Designing a nanobody against an Amycolatopsis cupin

The target was a cupin from Amycolatopsis, or possibly one domain of it: AAMSVGFARYGKGEKNPWKMTYDEALVITSGTFTVEGPSGSVTARAGEVIYLRSGTEVVYAADEDTELVYVTYPHWLAATESSVEAHRLGDFHEA

The starting nanobody, numbered sequentially rather than by an antibody scheme, was: DVQLVESGGGLVQPGGSLRLSCAASGDIRSYVGVGWYRQAPGKQRELVATILDNGETVYADSVKGRFTISRDNAKNTVYLQMNSLRPEDTAVYYCNAIKDLHPPVVKHYWGQGTLVTVSS

The predicted pose of the binder on its target:
């Protein structure tokens, strides 16, 4: 298995409920980004990092236009496609 | 927009082989995955094989051991080598590119499709 790494953009107010089937680090490069979880929310601004563990149910939420780098292990799409969560990929579309 | 152009489909006898090609615009490494889906009459489109941006490959169980996906980054081309073909492999094969916007949000781009018919 190998990592995935990418650059992402969220529009202000975008929210995406999701369940992690991979570990993820989010490095915020611009804006303000919140991850809502069952035990509370974590908010990060530029220069800050959010860590997410596999198995966690979250809502990704952009408080303003946000840019970030994500790093996952294993590759997020491979992990998702091989999991019971694969069907949820159909719940998302380009904003 | 990305453009995807398939070639290599045709009529083949059971047990035969075909090689599909998909030429893509832009750098294929910029997509989270590039690969092949297929759709038989009356059925939903299903994954066949994908090569991911990190080089890993994903295959449907029904094709493992018979099909091999590969890519040529210099030609921006993805290949599907299909061996030991069976009548149930008959379908329109679509090249697919997946752009992630951010996990889990993706956008799929599709080619026009190339018909593969496996019959005696």
């Amino acid at each position: 298995a190998a990592m995935s790494v990418g650059f992402a953009r969220y529009g202000k107010g975008e929210k995406n409920p999701w369940k992690m089937t991979y570990d993820e680090a989010l490095v915020i490069t611009s804006g303000t980004f919140t991850v809502e979880g069952p035990s509370g929310s974590v908010t990060a601004r530029a220069g800050e990092v959010i860590y997410l563990r596999s198995g966690t149910e979250v809502v990704y939420a952009a408080d303003e236009d946000t840019e970030l780098v994500y790093v996952t292990y294993p590759h997020w799409l491979a992990a998702t496609e091989s999991s019971v969560e694969a069907h949820r990929l159909g719940d998302f579309h380009e904003a | 927009d990305v453009q995807l152009v398939e070639s290599g489909g045709g009529l083949v006898q059971p047990g035969g082989s075909l090689r599909l090609s998909c030429a893509a615009s832009g750098d294929i490494r910029s997509y989270v995955g590039v690969g092949w889906y297929r759709q038989a009459p009356g059925k939903q489109r299903e994954l066949v094989a994908t090569i991911l941006d990190n080089g890993e490959t994903v295959y449907a169980d029904s094709v493992k051991g018979r099909f091999t996906i590969s890519r040529d980054n210099a030609k921006n081309t993805v290949y599907l080598q299909m061996n030991s073909l069976r009548p149930e492999d008959t379908a329109v094969y679509y090249c697919n590119a997946i752009k992630d916007l951010h996990p889990p949000v993706v956008k799929h781009y599709w080619g026009q499709g190339t018909l593969v018919t496996v019959s005696s």

All structures and binding effects described here were predicted by computer, and none is an experimental finding.

The first variant carried p.His102Pro in CDR3, where histidine lay against target Ala8 and Tyr10 and hydrogen-bonded to the tyrosine. It ranked worse than the starting design, which remained the parent sequence. Proline still touched both residues and reached target Tyr70, but it cannot form that side-chain hydrogen bond, a plausible cost.

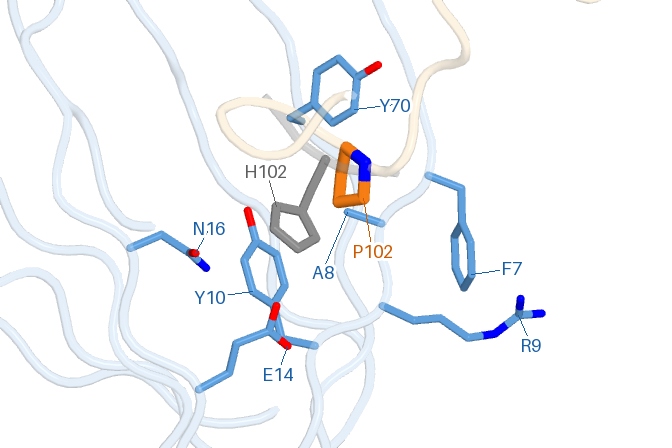
Binder p.His102Pro (old side chain gray, new orange) is shown near target Ala8, Tyr10 and Tyr70 (blue). In every panel, a dashed line is a polar contact in that particular model; a bond that most other predictions lack is treated as absent in the text.

Also in CDR3, p.Val105Gly removed a side chain that rested on target Asn16. The predicted effect was neutral, and the mutation was not kept. Glycine only grazed target Phe92, suggesting that valine's contact contributed little.

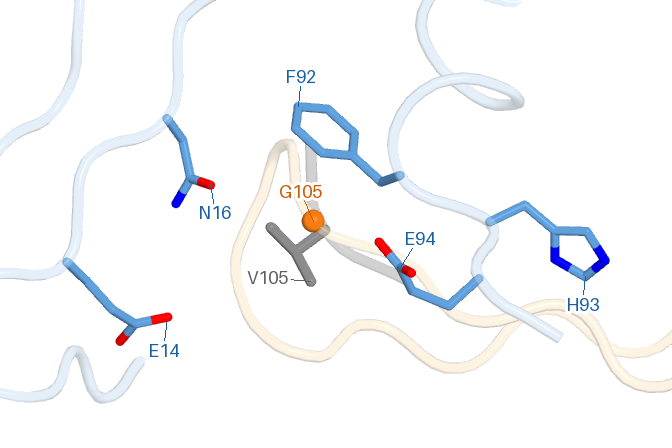
Binder p.Val105Gly is shown near target Asn16 and Phe92.

The mutation p.Asp100Glu lengthened a CDR3 residue that hydrogen-bonded to target Tyr70 and leaned on target Trp76. This variant was a far better predicted binder and became the parent sequence. Glutamate hydrogen-bonded to and packed against both aromatic residues, probably because the extra methylene gave its carboxylate the necessary reach. Binder Thr50 and Val58 also gained contact with target Glu81.

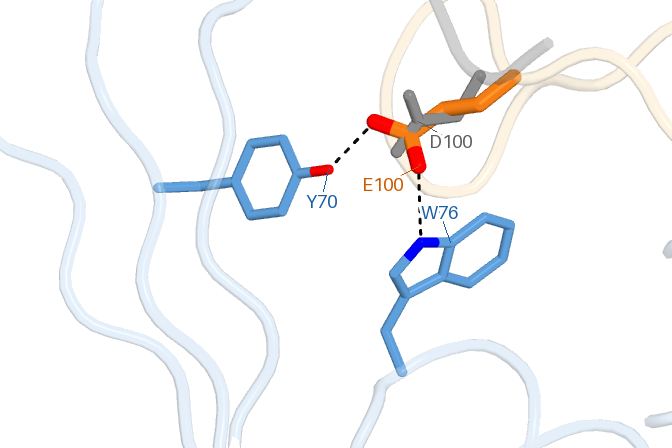
Binder p.Asp100Glu is shown with target Tyr70 and Trp76.

One variant combined p.Leu52Tyr, p.Asp53Gly and p.Glu56Leu in CDR2 with p.Pro104Val in CDR3. Leu52 had touched target His75, Leu77 and Ala78, while Asp53 hydrogen-bonded to target His75 and Glu56 to the target's Ala2 backbone. Pro104 had sat against target Trp18 and Tyr60. The variant ranked far worse and was dropped. No reliable complex was predicted, so no single mutation could be blamed.

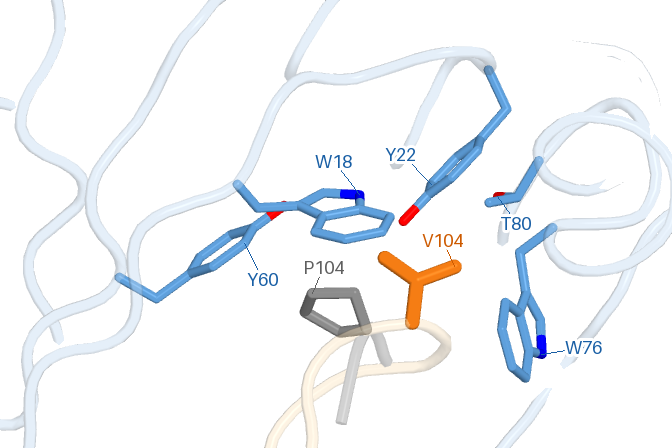
Binder p.Pro104Val is shown near target Trp18 and Tyr60.

On its own, p.Leu52Ala trimmed the leucine that spanned target His75, Leu77 and Ala78. The result was a poorer predicted binder, and leucine stayed. Alanine reached only His75, so in this parent the lost packing against the target's helix apparently mattered.

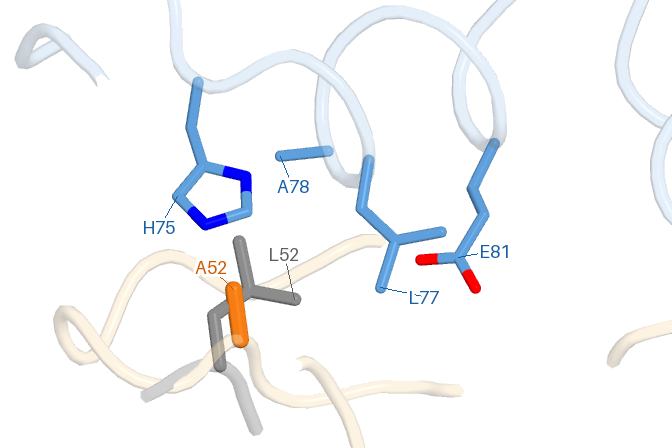
Binder p.Leu52Ala is shown with target His75, Leu77 and Ala78.

With p.Val105Thr, a hydroxyl replaced a methyl on a residue that now only brushed target Asn16. This was predicted to be harmful and was discarded. Threonine brushed the same residue, so the contacts offered no explanation.

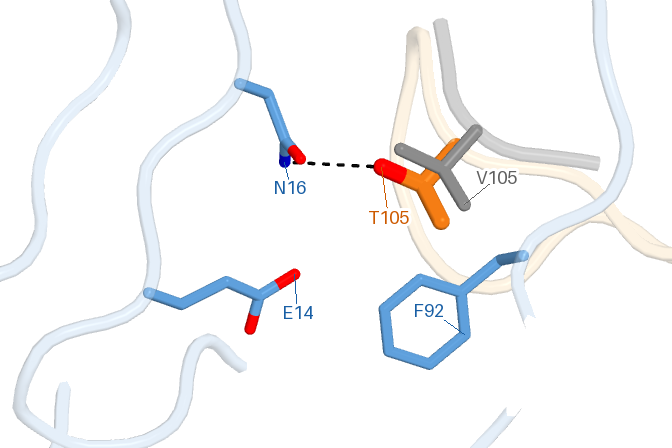
Binder p.Val105Thr is shown near target Asn16.

The CDR3 mutation p.Pro103His replaced a ring nestled against target Tyr70 and Trp76. It was predicted to be harmless but no improvement, and the parent sequence stood. Histidine kept that packing and hydrogen-bonded to target Glu24 and, through its backbone, to target Tyr10. Binder Leu47 and Thr50 lost their hold on target Glu81, which may have offset the gains.

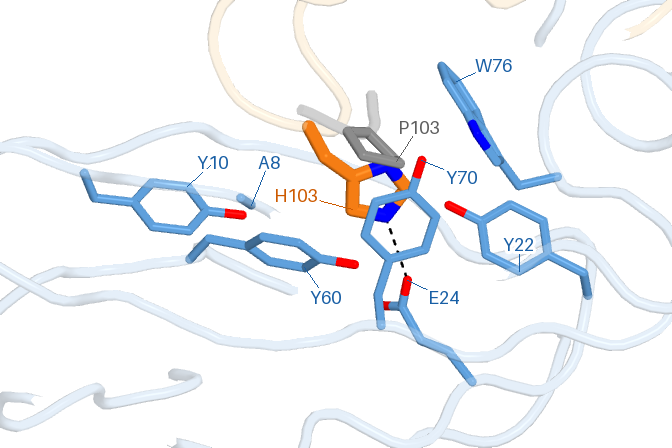
Binder p.Pro103His is shown among target Tyr10, Glu24, Tyr70 and Trp76.

Next came p.Glu56Arg and p.Val58Leu in CDR2, with p.His102Phe and p.Pro104Tyr in CDR3. On the target, Glu56 had bonded to the Ala2 backbone, Val58 had touched Ala78 and Glu81, His102 had contacted Ala8, Tyr10 and Glu14, and Pro104 had met Trp18 and Tyr60. The predicted effect was strongly negative, and the set was rejected. No dependable binding mode emerged; added bulk and lost hydrogen bonds were both possible causes.

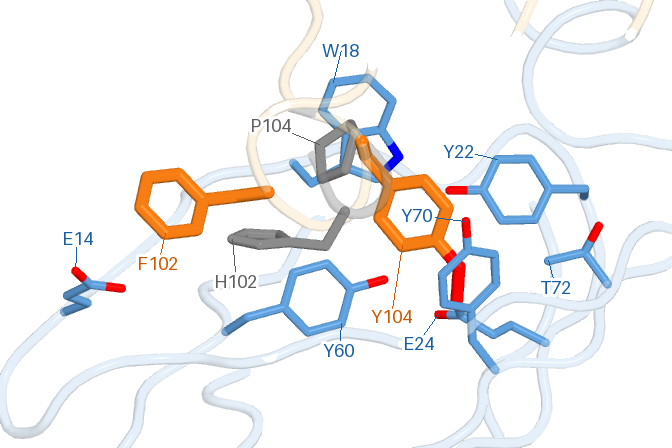
Binder p.Pro104Tyr and p.His102Phe are shown near target Glu14, Trp18 and Tyr60.

Another variant joined p.Ser30Arg, p.Glu56Asp, p.His102Pro and p.Pro103His. Ser30, in CDR1, had no lasting target contact. Glu56 had bonded to the target's Ala2 backbone, His102 to target Tyr10 and Glu14, and Pro103 had rested on target Tyr70 and Trp76. The combination ranked better, and all four mutations entered the parent sequence. Arg30 made no consistent contact, and Asp56 only skimmed target Ala2. Pro102 lay on target Arg9 and Tyr10, while His103 again bonded to target Tyr10 and Glu24. Neither CDR3 mutation had helped alone, so they may have suited each other, although the other two could also have contributed.

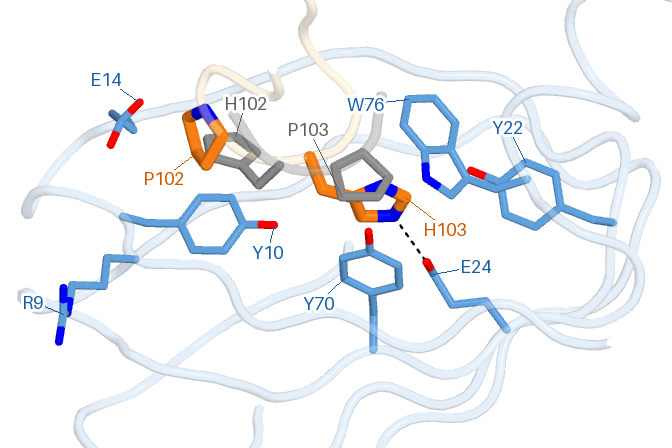
Binder p.Pro103His and p.His102Pro are shown with target Arg9, Tyr10 and Glu24.

The mutations p.Val32Asp, p.Asn54Lys, p.Pro102Ser and p.Pro104Lys spanned all three CDRs. On the target, Val32 had covered Trp76 and Leu77, Asn54 had touched His75 and bonded to the Met3 backbone, Pro102 had met Arg9 and Tyr10, and Pro104 had met Trp18 and Tyr60. This much poorer predicted binder was set aside. The nanobody shifted, Asp32 scarcely reached target Leu77, and Lys54 and Ser102 lost regular contact. Lys104 formed a salt bridge with target Glu24, which apparently could not make up for the losses, including the bond from binder Glu100 to target Trp76.

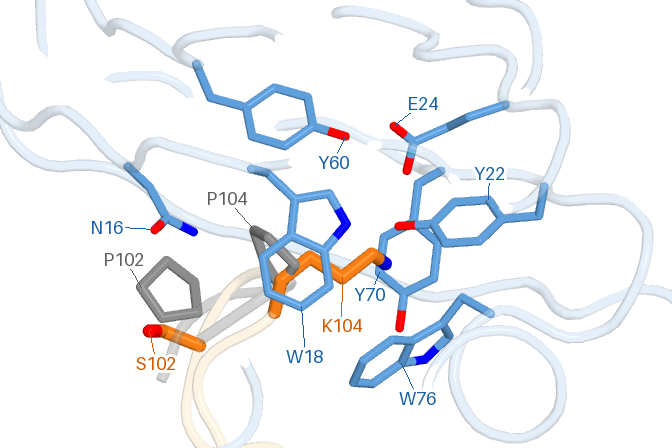
Binder p.Pro104Lys and p.Pro102Ser are shown near target Trp18, Tyr22 and Glu24.

A further variant carried p.Asp53His, p.His103Val, p.Pro104Phe and p.Val106Ile. Asp53 had bonded to target His75, and His103 to target Tyr10 and Glu24. Pro104 had adjoined target Trp18 and Tyr60, and Val106, in CDR3, target Trp76 and Leu89. The changes were predicted to be very harmful and were not retained. Without a trustworthy complex, their effects could not be separated.

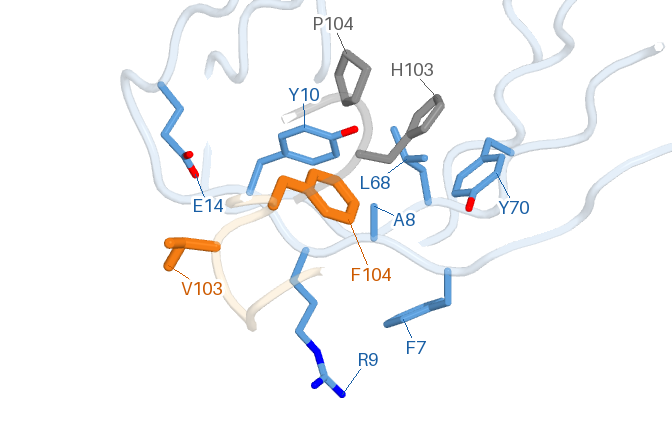
Binder p.Pro104Phe and p.His103Val, overlaid on the parent's pose, are shown near target Tyr10 and Tyr70.

In the variant with p.Tyr31Phe, p.Pro102Gly, p.His103Leu and p.Val105Asn, only Tyr31, in CDR1, had lacked a stable contact. On the target, Pro102 had touched Arg9 and Tyr10, His103 had engaged Tyr10, Glu24, Tyr70 and Trp76, and Val105 had touched Asn16. It ranked much worse, leaving the parent sequence unchanged. Asn105 gained a bond to target Glu14, but Gly102 made only faint contact, Leu103 could not bond to target Glu24, and binder Glu100 lost its bond to target Trp76. A more flexible loop may have been partly responsible.

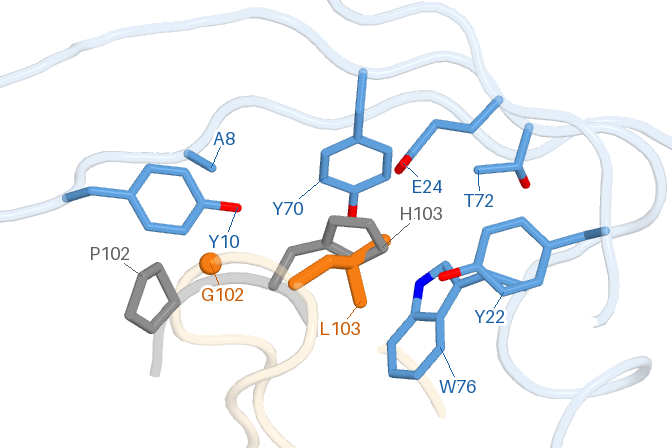
Binder p.His103Leu and p.Pro102Gly are shown near target Tyr10, Glu24 and Trp76.

The set p.Leu52Pro, p.Asp56Glu, p.His103Leu and p.Val105Leu followed. Leu52 had lain on target His75 and Leu77, Asp56 had grazed target Ala2, His103 had bonded to target Tyr10 and Glu24, and Val105 had met target Asn16. The predicted effect was sharply negative, and none was kept. No credible complex was found; proline may have distorted CDR2, but this was not tested separately.

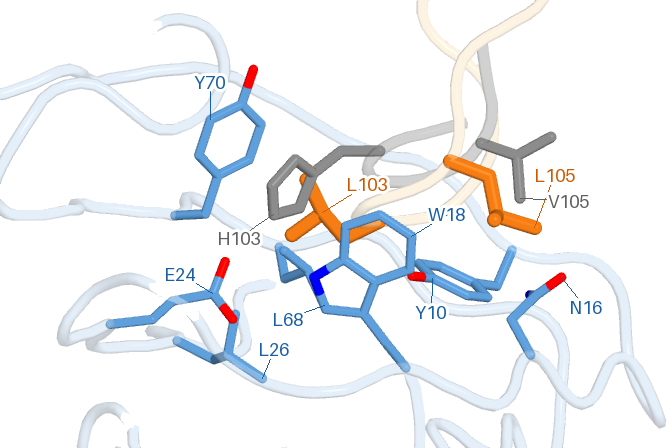
Binder p.His103Leu and p.Val105Leu are shown near target Tyr10, Asn16 and Glu24.

Tested alone, p.Pro104Phe replaced the small ring beside target Trp18 and Tyr60. The variant was a far poorer predicted binder, so proline stayed. Phenylalanine touched target Trp18, Tyr22, Glu24, Tyr70 and Trp76, yet binder Glu100 lost its bond to Trp76 and binder Pro102 left target Arg9 and Tyr10. Proline probably held the loop in a shape that its neighbors needed.

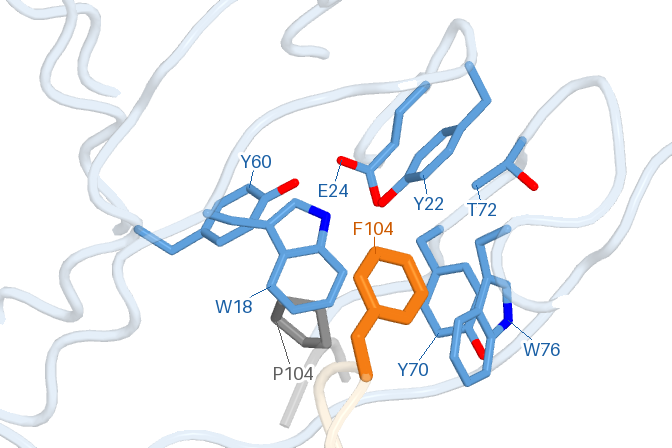
Binder p.Pro104Phe is shown among target Trp18, Tyr22, Tyr60 and Trp76.

The mutation p.Leu52Ala was then tried in the current parent sequence, where leucine touched target His75 and Leu77 but no longer Ala78. Here it was predicted to be helpful and was carried forward. Alanine again met only His75, but binder Thr50 regained its hydrogen bond to target Glu81 and binder Asp56 bonded to the target's Ala2 backbone. Leucine seemingly had less to offer in this background, and removing it may have let CDR2 settle closer.

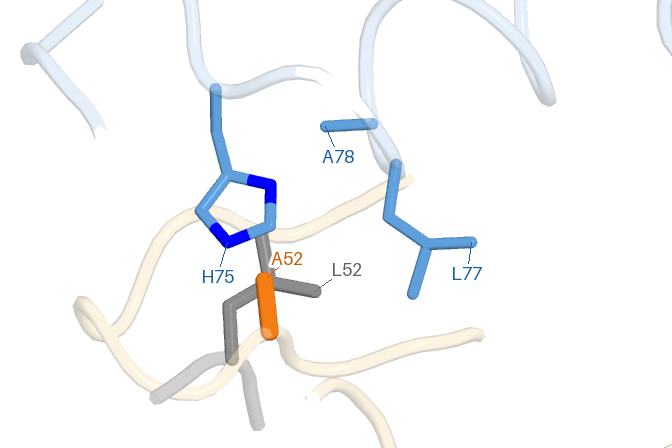
Binder p.Leu52Ala is shown beside target His75, Leu77 and Ala78.

In CDR2, p.Thr50Lys replaced the threonine that touched and hydrogen-bonded to target Glu81. It ranked far worse and was rejected. Lysine formed a salt bridge with Glu81, while binder Pro102 lost contact with target Arg9. The contacts did not fully explain so large a drop, though confining a long, charged side chain can be costly.

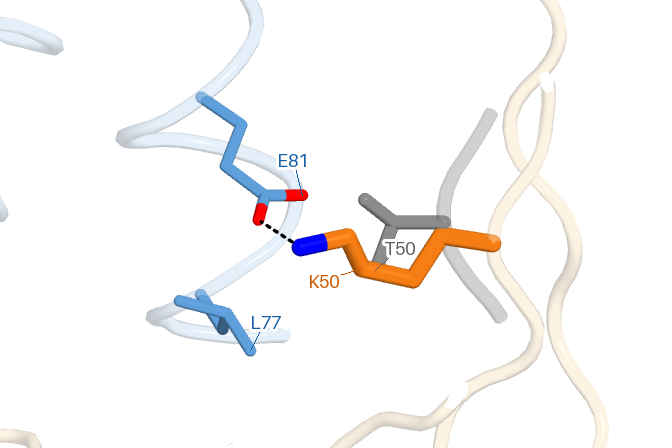
Binder p.Thr50Lys is shown with target Leu77 and Glu81.

The mutation p.Ile98Ser altered a CDR3 residue that pressed against target Leu77. It was predicted to be very harmful, and isoleucine stayed. No convincing complex formed in the model, plausibly because a small polar residue could not cover the hydrophobic leucine.

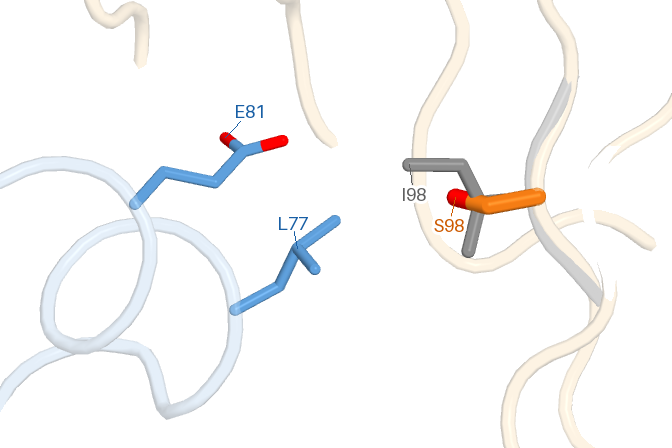
Binder p.Ile98Ser, overlaid on the parent's pose, is shown near target Leu77 and Glu81.

In CDR1, p.Gly33Tyr added a ring where glycine lightly touched target Leu77. The predicted effect was strongly negative, and glycine was retained. The complex could not be modelled reliably, perhaps because there was no room for tyrosine.

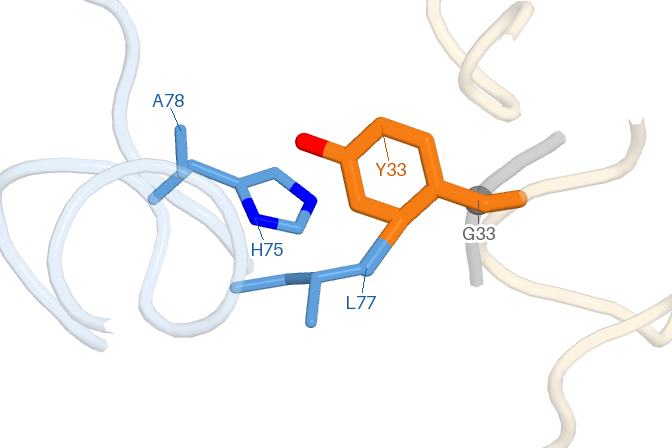
Binder p.Gly33Tyr is shown near target His75, Leu77 and Ala78.

The best design therefore carried p.Ser30Arg, p.Leu52Ala, p.Glu56Asp, p.Asp100Glu, p.His102Pro and p.Pro103His. It was a far better predicted binder than the start, with a confidently modelled interface: DVQLVESGGGLVQPGGSLRLSCAASGDIRRYVGVGWYRQAPGKQRELVATIADNGDTVYADSVKGRFTISRDNAKNTVYLQMNSLRPEDTAVYYCNAIKELPHPVVKHYWGQGTLVTVSS

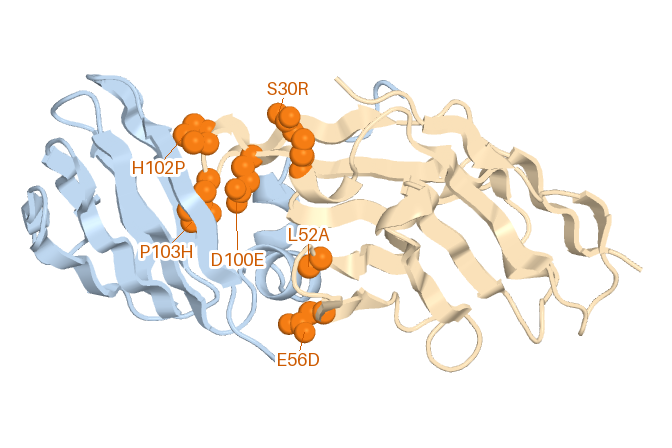
The final complex is shown with the target pale blue, the binder pale orange and the mutated side chains as orange spheres.

Overall, the predictions favored a binder that gripped target Tyr70 and Trp76 with Glu100, the clearest single gain, and covered target Leu77 with hydrophobic Ile98 and Val32. In CDR3 they favored Pro104 against target Trp18 and Tyr60, along with Pro102 and His103 reaching target Tyr10 and Glu24, a pair that helped only within a larger combination. In CDR2, the preferred design used short polar side chains: Thr50 for target Glu81, Asp53 for target His75, and Asn54 and Asp56 for the target's N-terminal backbone. The better size at binder position 52 depended on the surrounding sequence.

The predictions argued against bulk at binder positions 33 and 104, serine at 98, threonine at 105 and lysine at 50. Extra contacts or a new salt bridge did not ensure better predicted binding, particularly when the existing CDR3 contacts were disturbed.